Scientist: The target is a type II toxin-antitoxin system HicA family toxin from Chloroflexota: MPRRYRPREVIRVLESMGWLQVRQESSHVTLQLPDGRNPVTVSLSRREVPPGTLSRIIRQAGLTSREFHRQALEIL

The starting nanobody is: QLQLVESGGGLVQAGGSMRLSCAASRNIFGLPVGWHRQAPGKQRELVAKIAFRFTTYADSVKGRFTISRDNTKNTVYLQMNSLKVEDTAVYYCAAEDFKDSETYWGQGTQVTVSS

Modelled complex:
């Protein structure tokens, strides 16, 4: 997929995989699994998440790029 | 539209086991699916949830209940072991469809645990 994702699209994909939004500080939304595992932060400040930032989010979530993008195709 | 049908409920003695099934009308592999329960006079509560490869359980059922799914049958299961009278409730299956932002519920199946 050559397209970029909006921050809220990234959040929706993570939520579909079990992440919960646990707080927002300014434009930064923190998500984690219900037991507190695998916290990630997604910034709402840009219209699209930069590719390097997306890669970091995916890695911090403990996901592979393939897992994330396949789920995005399923739910977006 | 997604339809969910629960089955497998009934009467069981305390200490017993029971397996609930939630059959879906279409593929739900990519959706979070949860079991909720509602005892008389109480609010509906989440019991177990499976999303992607992650499972979550209410503290009251940890170690006794296991959620799983069969990718080939569009079915999610709740295995309930070491049942207690307080597990008596109507159990509902719910799936979250993120494409339409809807949560779909089954009709529920009664579980009654007798002492």
């Amino acid at each position: 997929m050559p397209r970029r994702y909006r921050p809220r699209e990234v959040i929706r994909v993570l939520e579909s995989m079990g992440w919960l939004q646990v707080r927002q500080e300014s434009s930064h939304v923190t998500l984690q699994l219900p037991d507190g595992r695998n916290p990630v932060t997604v910034s709402l400040s840009r219209r699209e998440v930069p590719p390097g930032t997306l890669s970091r989010i995916i890695r911090q979530a403990g996901l592979t790029s393939r897992e994330f993008h396949r789920q995005a195709l399923e739910i977006l | 539209q997604l339809q969910l049908v629960e089955s497998g409920g009934g009467l069981v003695q305390a200490g017993g086991s029971m397996r609930l099934s939630c059959a879906a009308s279409r593929n739900i592999f990519g959706l979070p699916v949860g079991w909720h329960r509602q005892a008389p006079g109480k609010q509906r509560e989440l019991v177990a949830k499976i999303a992607f490869r992650f499972t979550t359980y209410a503290d009251s059922v940890k170690g006794r209940f296991t959620i799983s799914r069969d990718n080939t049958k569009n079915t999610v299961y709740l295995q309930m072991n070491s049942l207690k009278v307080e597990d008596t409730a109507v159990y509902y299956c719910a799936a979250e469809d993120f494409k339409d932002s809807e949560t779909y519920w089954g009709q529920g199946t009664q579980v009654t645990v007798s002492s």

Colleague: All structures and binding outcomes here are computed, and none is backed by experiment.

Scientist: Numbering sequentially along each chain, what does F52T+F54L+F98L do to the nanobody?

Colleague: Predicted affinity decreases sharply. In the parent sequence, CDR2's Phe52 rests against the target's Met17 and Glu67, and Phe54 against its Trp19 and Leu33. CDR3's Phe98 lies across the target's helical residues Arg12, Glu15, Ser16 and Ile75. The variant has no reliable docking, perhaps because smaller side chains cannot cover these surfaces.

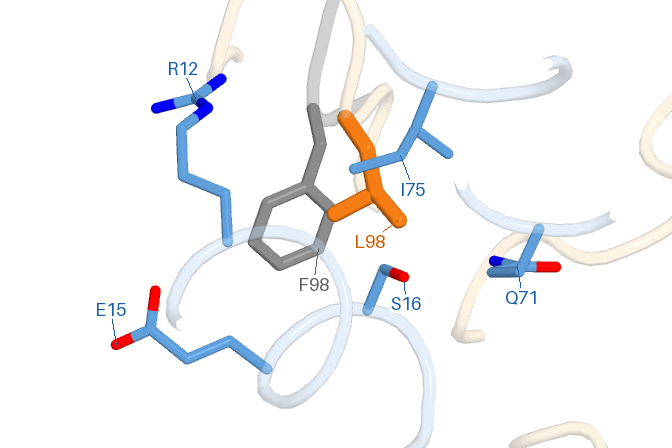
F98L overlaid on the parent's pose near target Arg12, Glu15, Ser16 and Ile75, with the old side chain gray, the new orange and target residues blue. Each close-up shows one of several predicted models, with close polar atoms joined by dashes; a bond that most other predictions lack is treated as absent in the text.

Scientist: What about F54V+F98L+K99R?

Colleague: This design is expected to be a much weaker binder. Two aromatic rings disappear, and Lys99, which leans on target Ile75, becomes arginine. No dependable pose emerges. Since K99R preserves the charge, I suspect the lost rings, though no mutation is isolated.

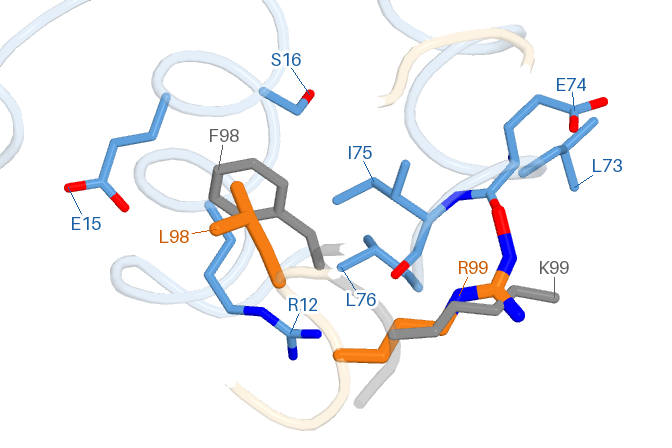
F98L and K99R beside target Arg12, Glu15, Ser16 and Ile75.

Scientist: How does G30S+R53Y+S101R fare?

Colleague: Predicted affinity decreases, and the placement becomes uncertain. In the parent, Gly30's backbone hydrogen-bonds to target Gln71, and Ser101 to target Arg12. Arg53 forms a salt bridge with target Glu67 and a hydrogen bond to the backbone of target Gly62. Tyrosine cannot keep that bridge, and Arg101 might repel the target's arginine.

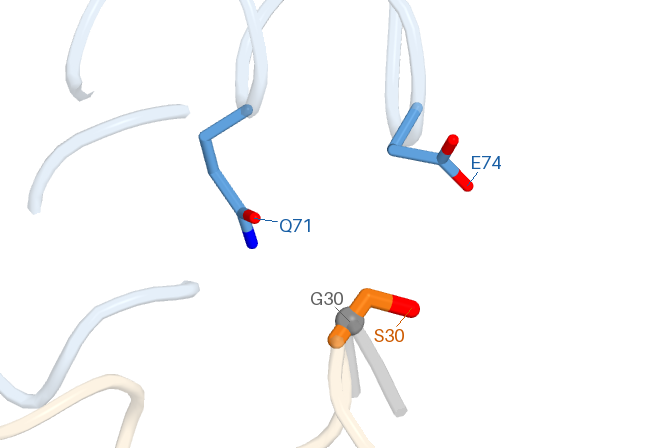
G30S near target Gln71 and Glu74.

Scientist: And F98D alone?

Colleague: There is a large decrease in predicted affinity, with no convincing pose. Aspartate could in principle keep Phe98's backbone hydrogen bond to target Arg12, so the side chain probably matters. A broad ring gives way to a small acid, poorly suited to target Ile75 and Glu15.

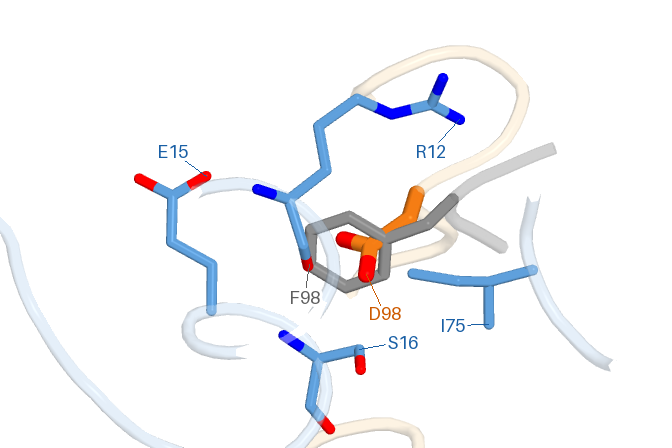
F98D among target Arg12, Glu15, Ser16 and Ile75.

Scientist: What happens with P32T+F52Y+T56S?

Colleague: A weaker binder is expected. Pro32 in CDR1 originally touches target Ser16, and Thr56 in CDR2 touches target Pro34. Replacing the proline may loosen CDR1, but without a trustworthy pose I cannot separate that from the hydroxyl added at 52 or the methyl removed at 56.

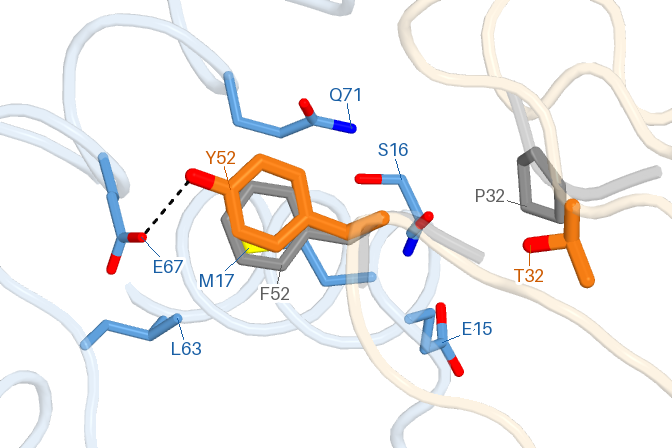
F52Y and P32T with target Ser16, Met17 and Glu67.

Scientist: And A51V+F54D+K99F?

Colleague: Predicted affinity falls steeply, and the binder finds no clear position. Valine may crowd the spot where Ala51 meets target Met17. Asp54 puts a charge where a ring met the target's hydrophobic Trp19 and Leu33, while Phe99 replaces a flexible chain beside target Ile75. Any of these could contribute.

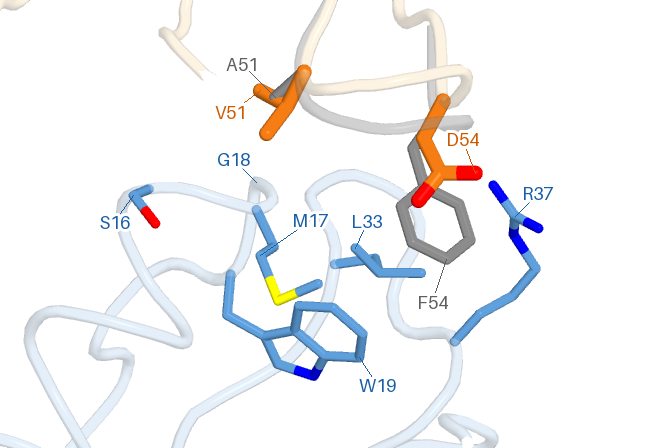
F54D and A51V overlaid on the parent's pose near target Met17, Trp19 and Leu33.

Scientist: What does F29R+F52Y+T56S give?

Colleague: Predicted affinity increases, and this becomes the parent sequence. Tyr52 keeps the packing against target Met17 and Glu67 and adds a hydrogen bond to that glutamate. Ser56 still meets target Pro34, and Phe54 now also reaches target Leu63. Arg29 grazes target Glu74, where Phe29 had no stable contact. F52Y+T56S also appeared alongside P32T, so the contrast suggests that P32T hurts, F29R helps, or both.

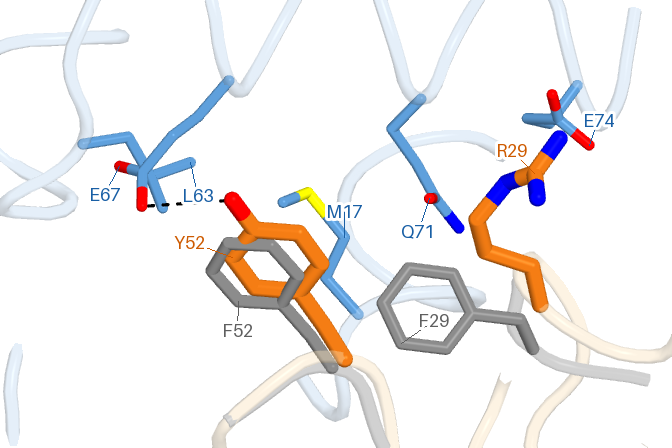
F52Y and F29R with target Met17, Leu63, Glu67 and Glu74.

Scientist: What about D100E?

Colleague: It is expected to be a stronger binder, and is carried forward. This CDR3 side chain grows by one methylene and keeps its charge. Neither version holds a contact with the target, so the contacts do not explain the gain.

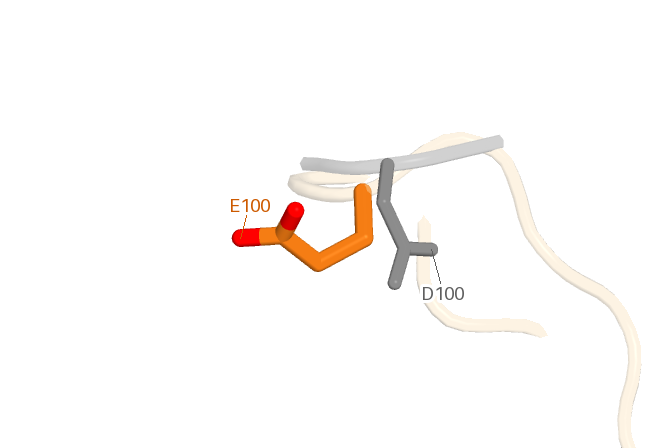
D100E, with no target residue close enough to draw.

Scientist: How about R29K+F98W+K99Q?

Colleague: Predicted affinity decreases greatly, leaving no reliable pose. Arg29 has no lasting contact to lose, which points toward CDR3. Tryptophan may be too bulky for Phe98's site, and glutamine may not reproduce Lys99's packing against target Ile75.

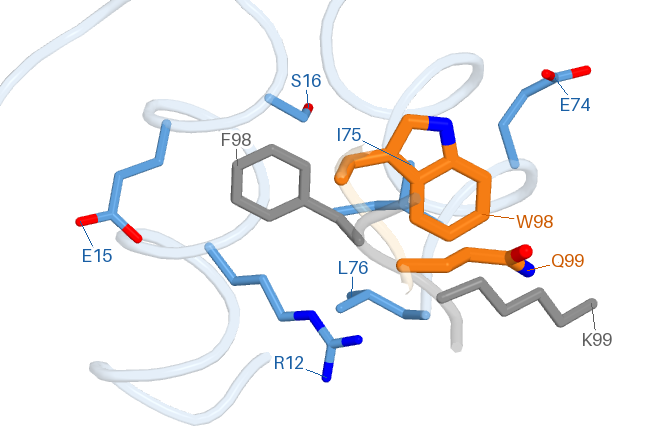
F98W and K99Q near target Arg12, Glu15, Ser16 and Ile75.

Scientist: And R29L+L31F+P32A, all in CDR1?

Colleague: Predicted affinity rises, making this the new parent sequence. Leu29 only brushes target Glu74, and position 31 has no persistent target contact before or after. Ala32 gives up proline's contact with target Ser16, and Gly30 loses its hydrogen bond to target Gln71. The contacts do not account for the improvement, although a change in loop shape might.

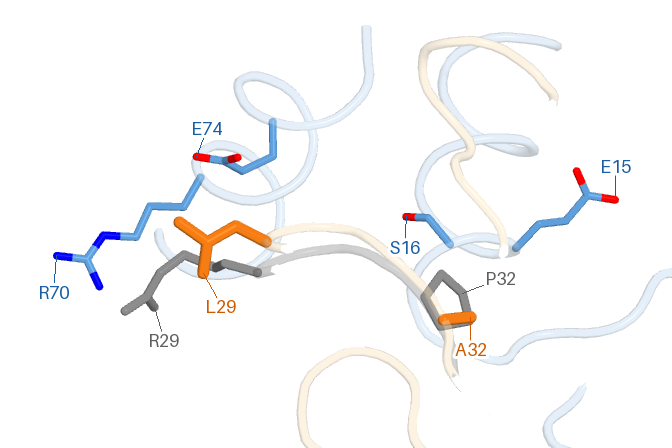
P32A and R29L with target Glu15, Ser16, Arg70 and Glu74.

Scientist: What comes of L29F+S56D+K99R?

Colleague: A far weaker binder is expected, with no settled docking. Phe29 restores the starting residue at a marginal contact. Asp56 brings a charge to where serine meets the target's nonpolar Pro34, which could be costly, and Arg99 may fit target Ile75 less well than lysine.

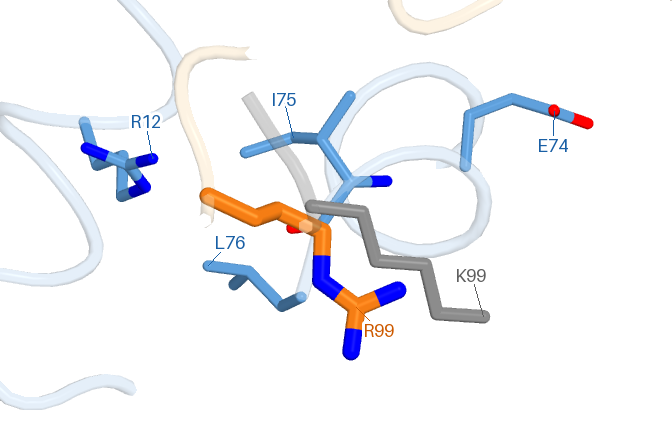
K99R overlaid on the parent's pose near target Glu74, Ile75 and Leu76.

Scientist: What about G30P+R53K+S101W?

Colleague: Predicted affinity drops sharply, although the complex is still modelled clearly. Pro30, like glycine, only skims the target. Lys53 keeps the salt bridge to target Glu67 but loses the hydrogen bond to target Gly62's backbone. Trp101 lies against target Arg12 instead of hydrogen-bonding to it. The two lost bonds are plausible causes: arginine's branched tip, for instance, can span two partners more readily than lysine's amine.

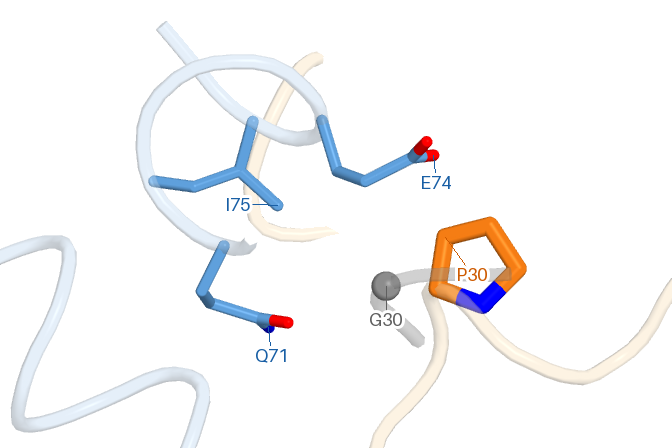
G30P beside target Gln71, Glu74 and Ile75.

Scientist: And D97K by itself?

Colleague: It is expected to be a much weaker binder, and cannot be placed with confidence. Asp97 in CDR3 makes only glancing contact with target Arg12, but reversing its charge could repel that arginine or disturb the loop carrying Phe98.

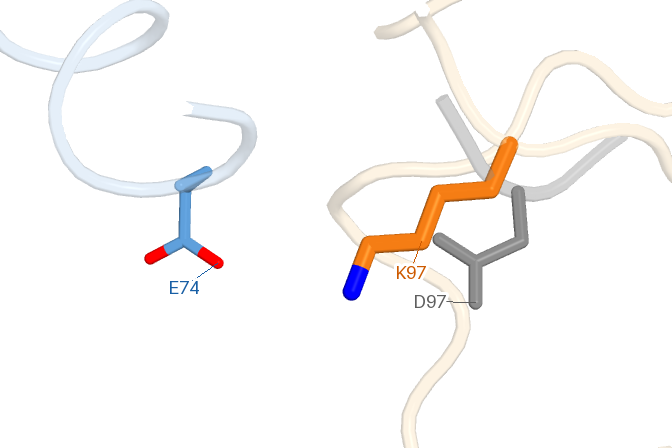
D97K overlaid on the parent's pose near target Glu74.

Scientist: How does G30E+Y52R+F54W do?

Colleague: The decrease in predicted affinity is large, and no credible pose remains. Arg52 removes the ring lying on target Met17 and Glu67. Trp54 may overfill the site formed by target Trp19, Leu33 and Leu63, while Glu30 adds an acid near target Glu74. Their effects cannot be separated.

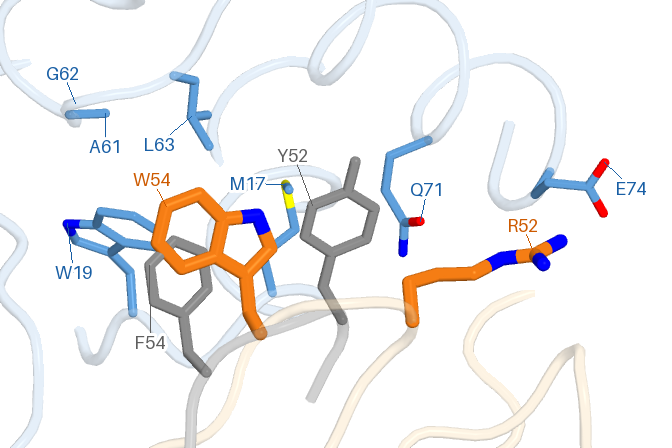
F54W and Y52R with target Met17, Trp19, Gly62 and Leu63.

Scientist: And Y52L+F54I+F98P?

Colleague: This should be a far weaker binder by prediction, with its docking unresolved. The replacements are hydrophobic but lack the flat faces of the three rings, suggesting that shape matters. Proline also constrains the backbone where Phe98 hydrogen-bonds to target Arg12.

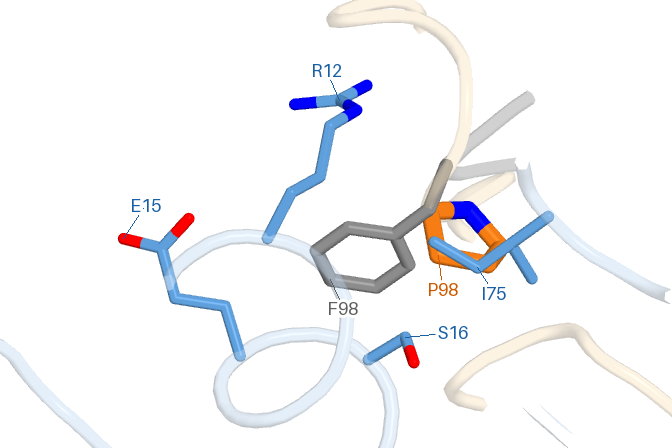
F98P overlaid on the parent's pose among target Arg12, Glu15, Ser16 and Ile75.

Scientist: What does A32L+A51G+K99R do?

Colleague: Predicted affinity decreases heavily, again without a dependable pose. Gly51 loses the methyl touching target Met17, and Leu32 adds bulk where alanine had no steady contact. K99R, beside target Ile75, appears in three designs with large predicted losses, but never alone.

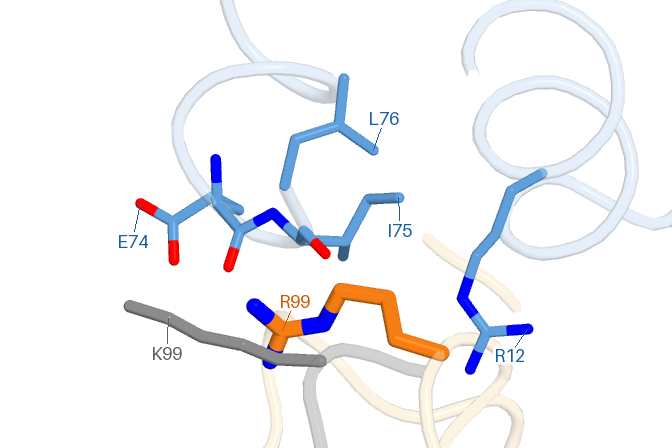
K99R overlaid on the parent's pose near target Arg12, Glu74, Ile75 and Leu76.

Scientist: Which design ranks highest overall?

Colleague: The one carrying F29L+L31F+P32A+F52Y+T56S+D100E, expected to be a much stronger binder than the start: QLQLVESGGGLVQAGGSMRLSCAASRNILGFAVGWHRQAPGKQRELVAKIAYRFTSYADSVKGRFTISRDNTKNTVYLQMNSLKVEDTAVYYCAAEDFKESETYWGQGTQVTVSS

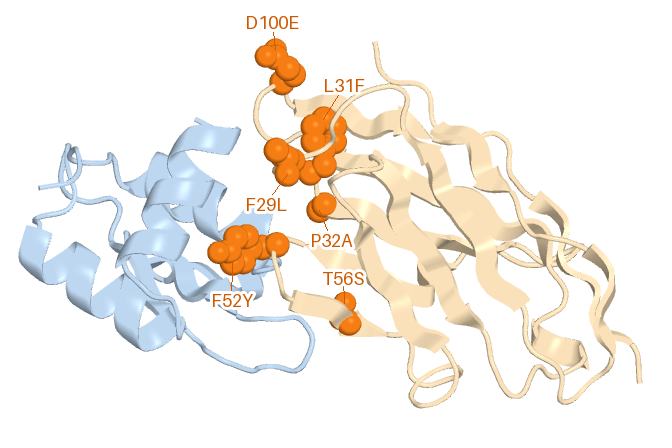
The final complex, with the target pale blue, the binder pale orange and side chains that differ from the start as orange spheres.

Scientist: So what does this target want from a binder?

Colleague: The predictions favor an interface carried by CDR2 and CDR3, with three aromatic rings. Phe98 covers the target's Arg12, Glu15, Ser16 and Ile75, Phe54 its Trp19, Leu33 and Leu63, and Tyr52 its Met17 and Glu67. Around them, small Ala51 and Ser56 meet target Met17 and Pro34, and Lys99 meets target Ile75.

The favored polar contacts are Arg53 to target Glu67 and Gly62, Ser101 to target Arg12, and a salt bridge from framework Lys62 to target Asp35. Glutamate is preferred to aspartate at binder position 100, and CDR1 has some room to vary.

The predictions most directly disfavor aspartate at binder position 98 and lysine at 97. On the less certain evidence of combined mutations, they also argue against swapping the rings for aliphatic residues or tryptophan, putting acids at 54 or 56, and treating lysine and arginine as interchangeable at 53 or 99.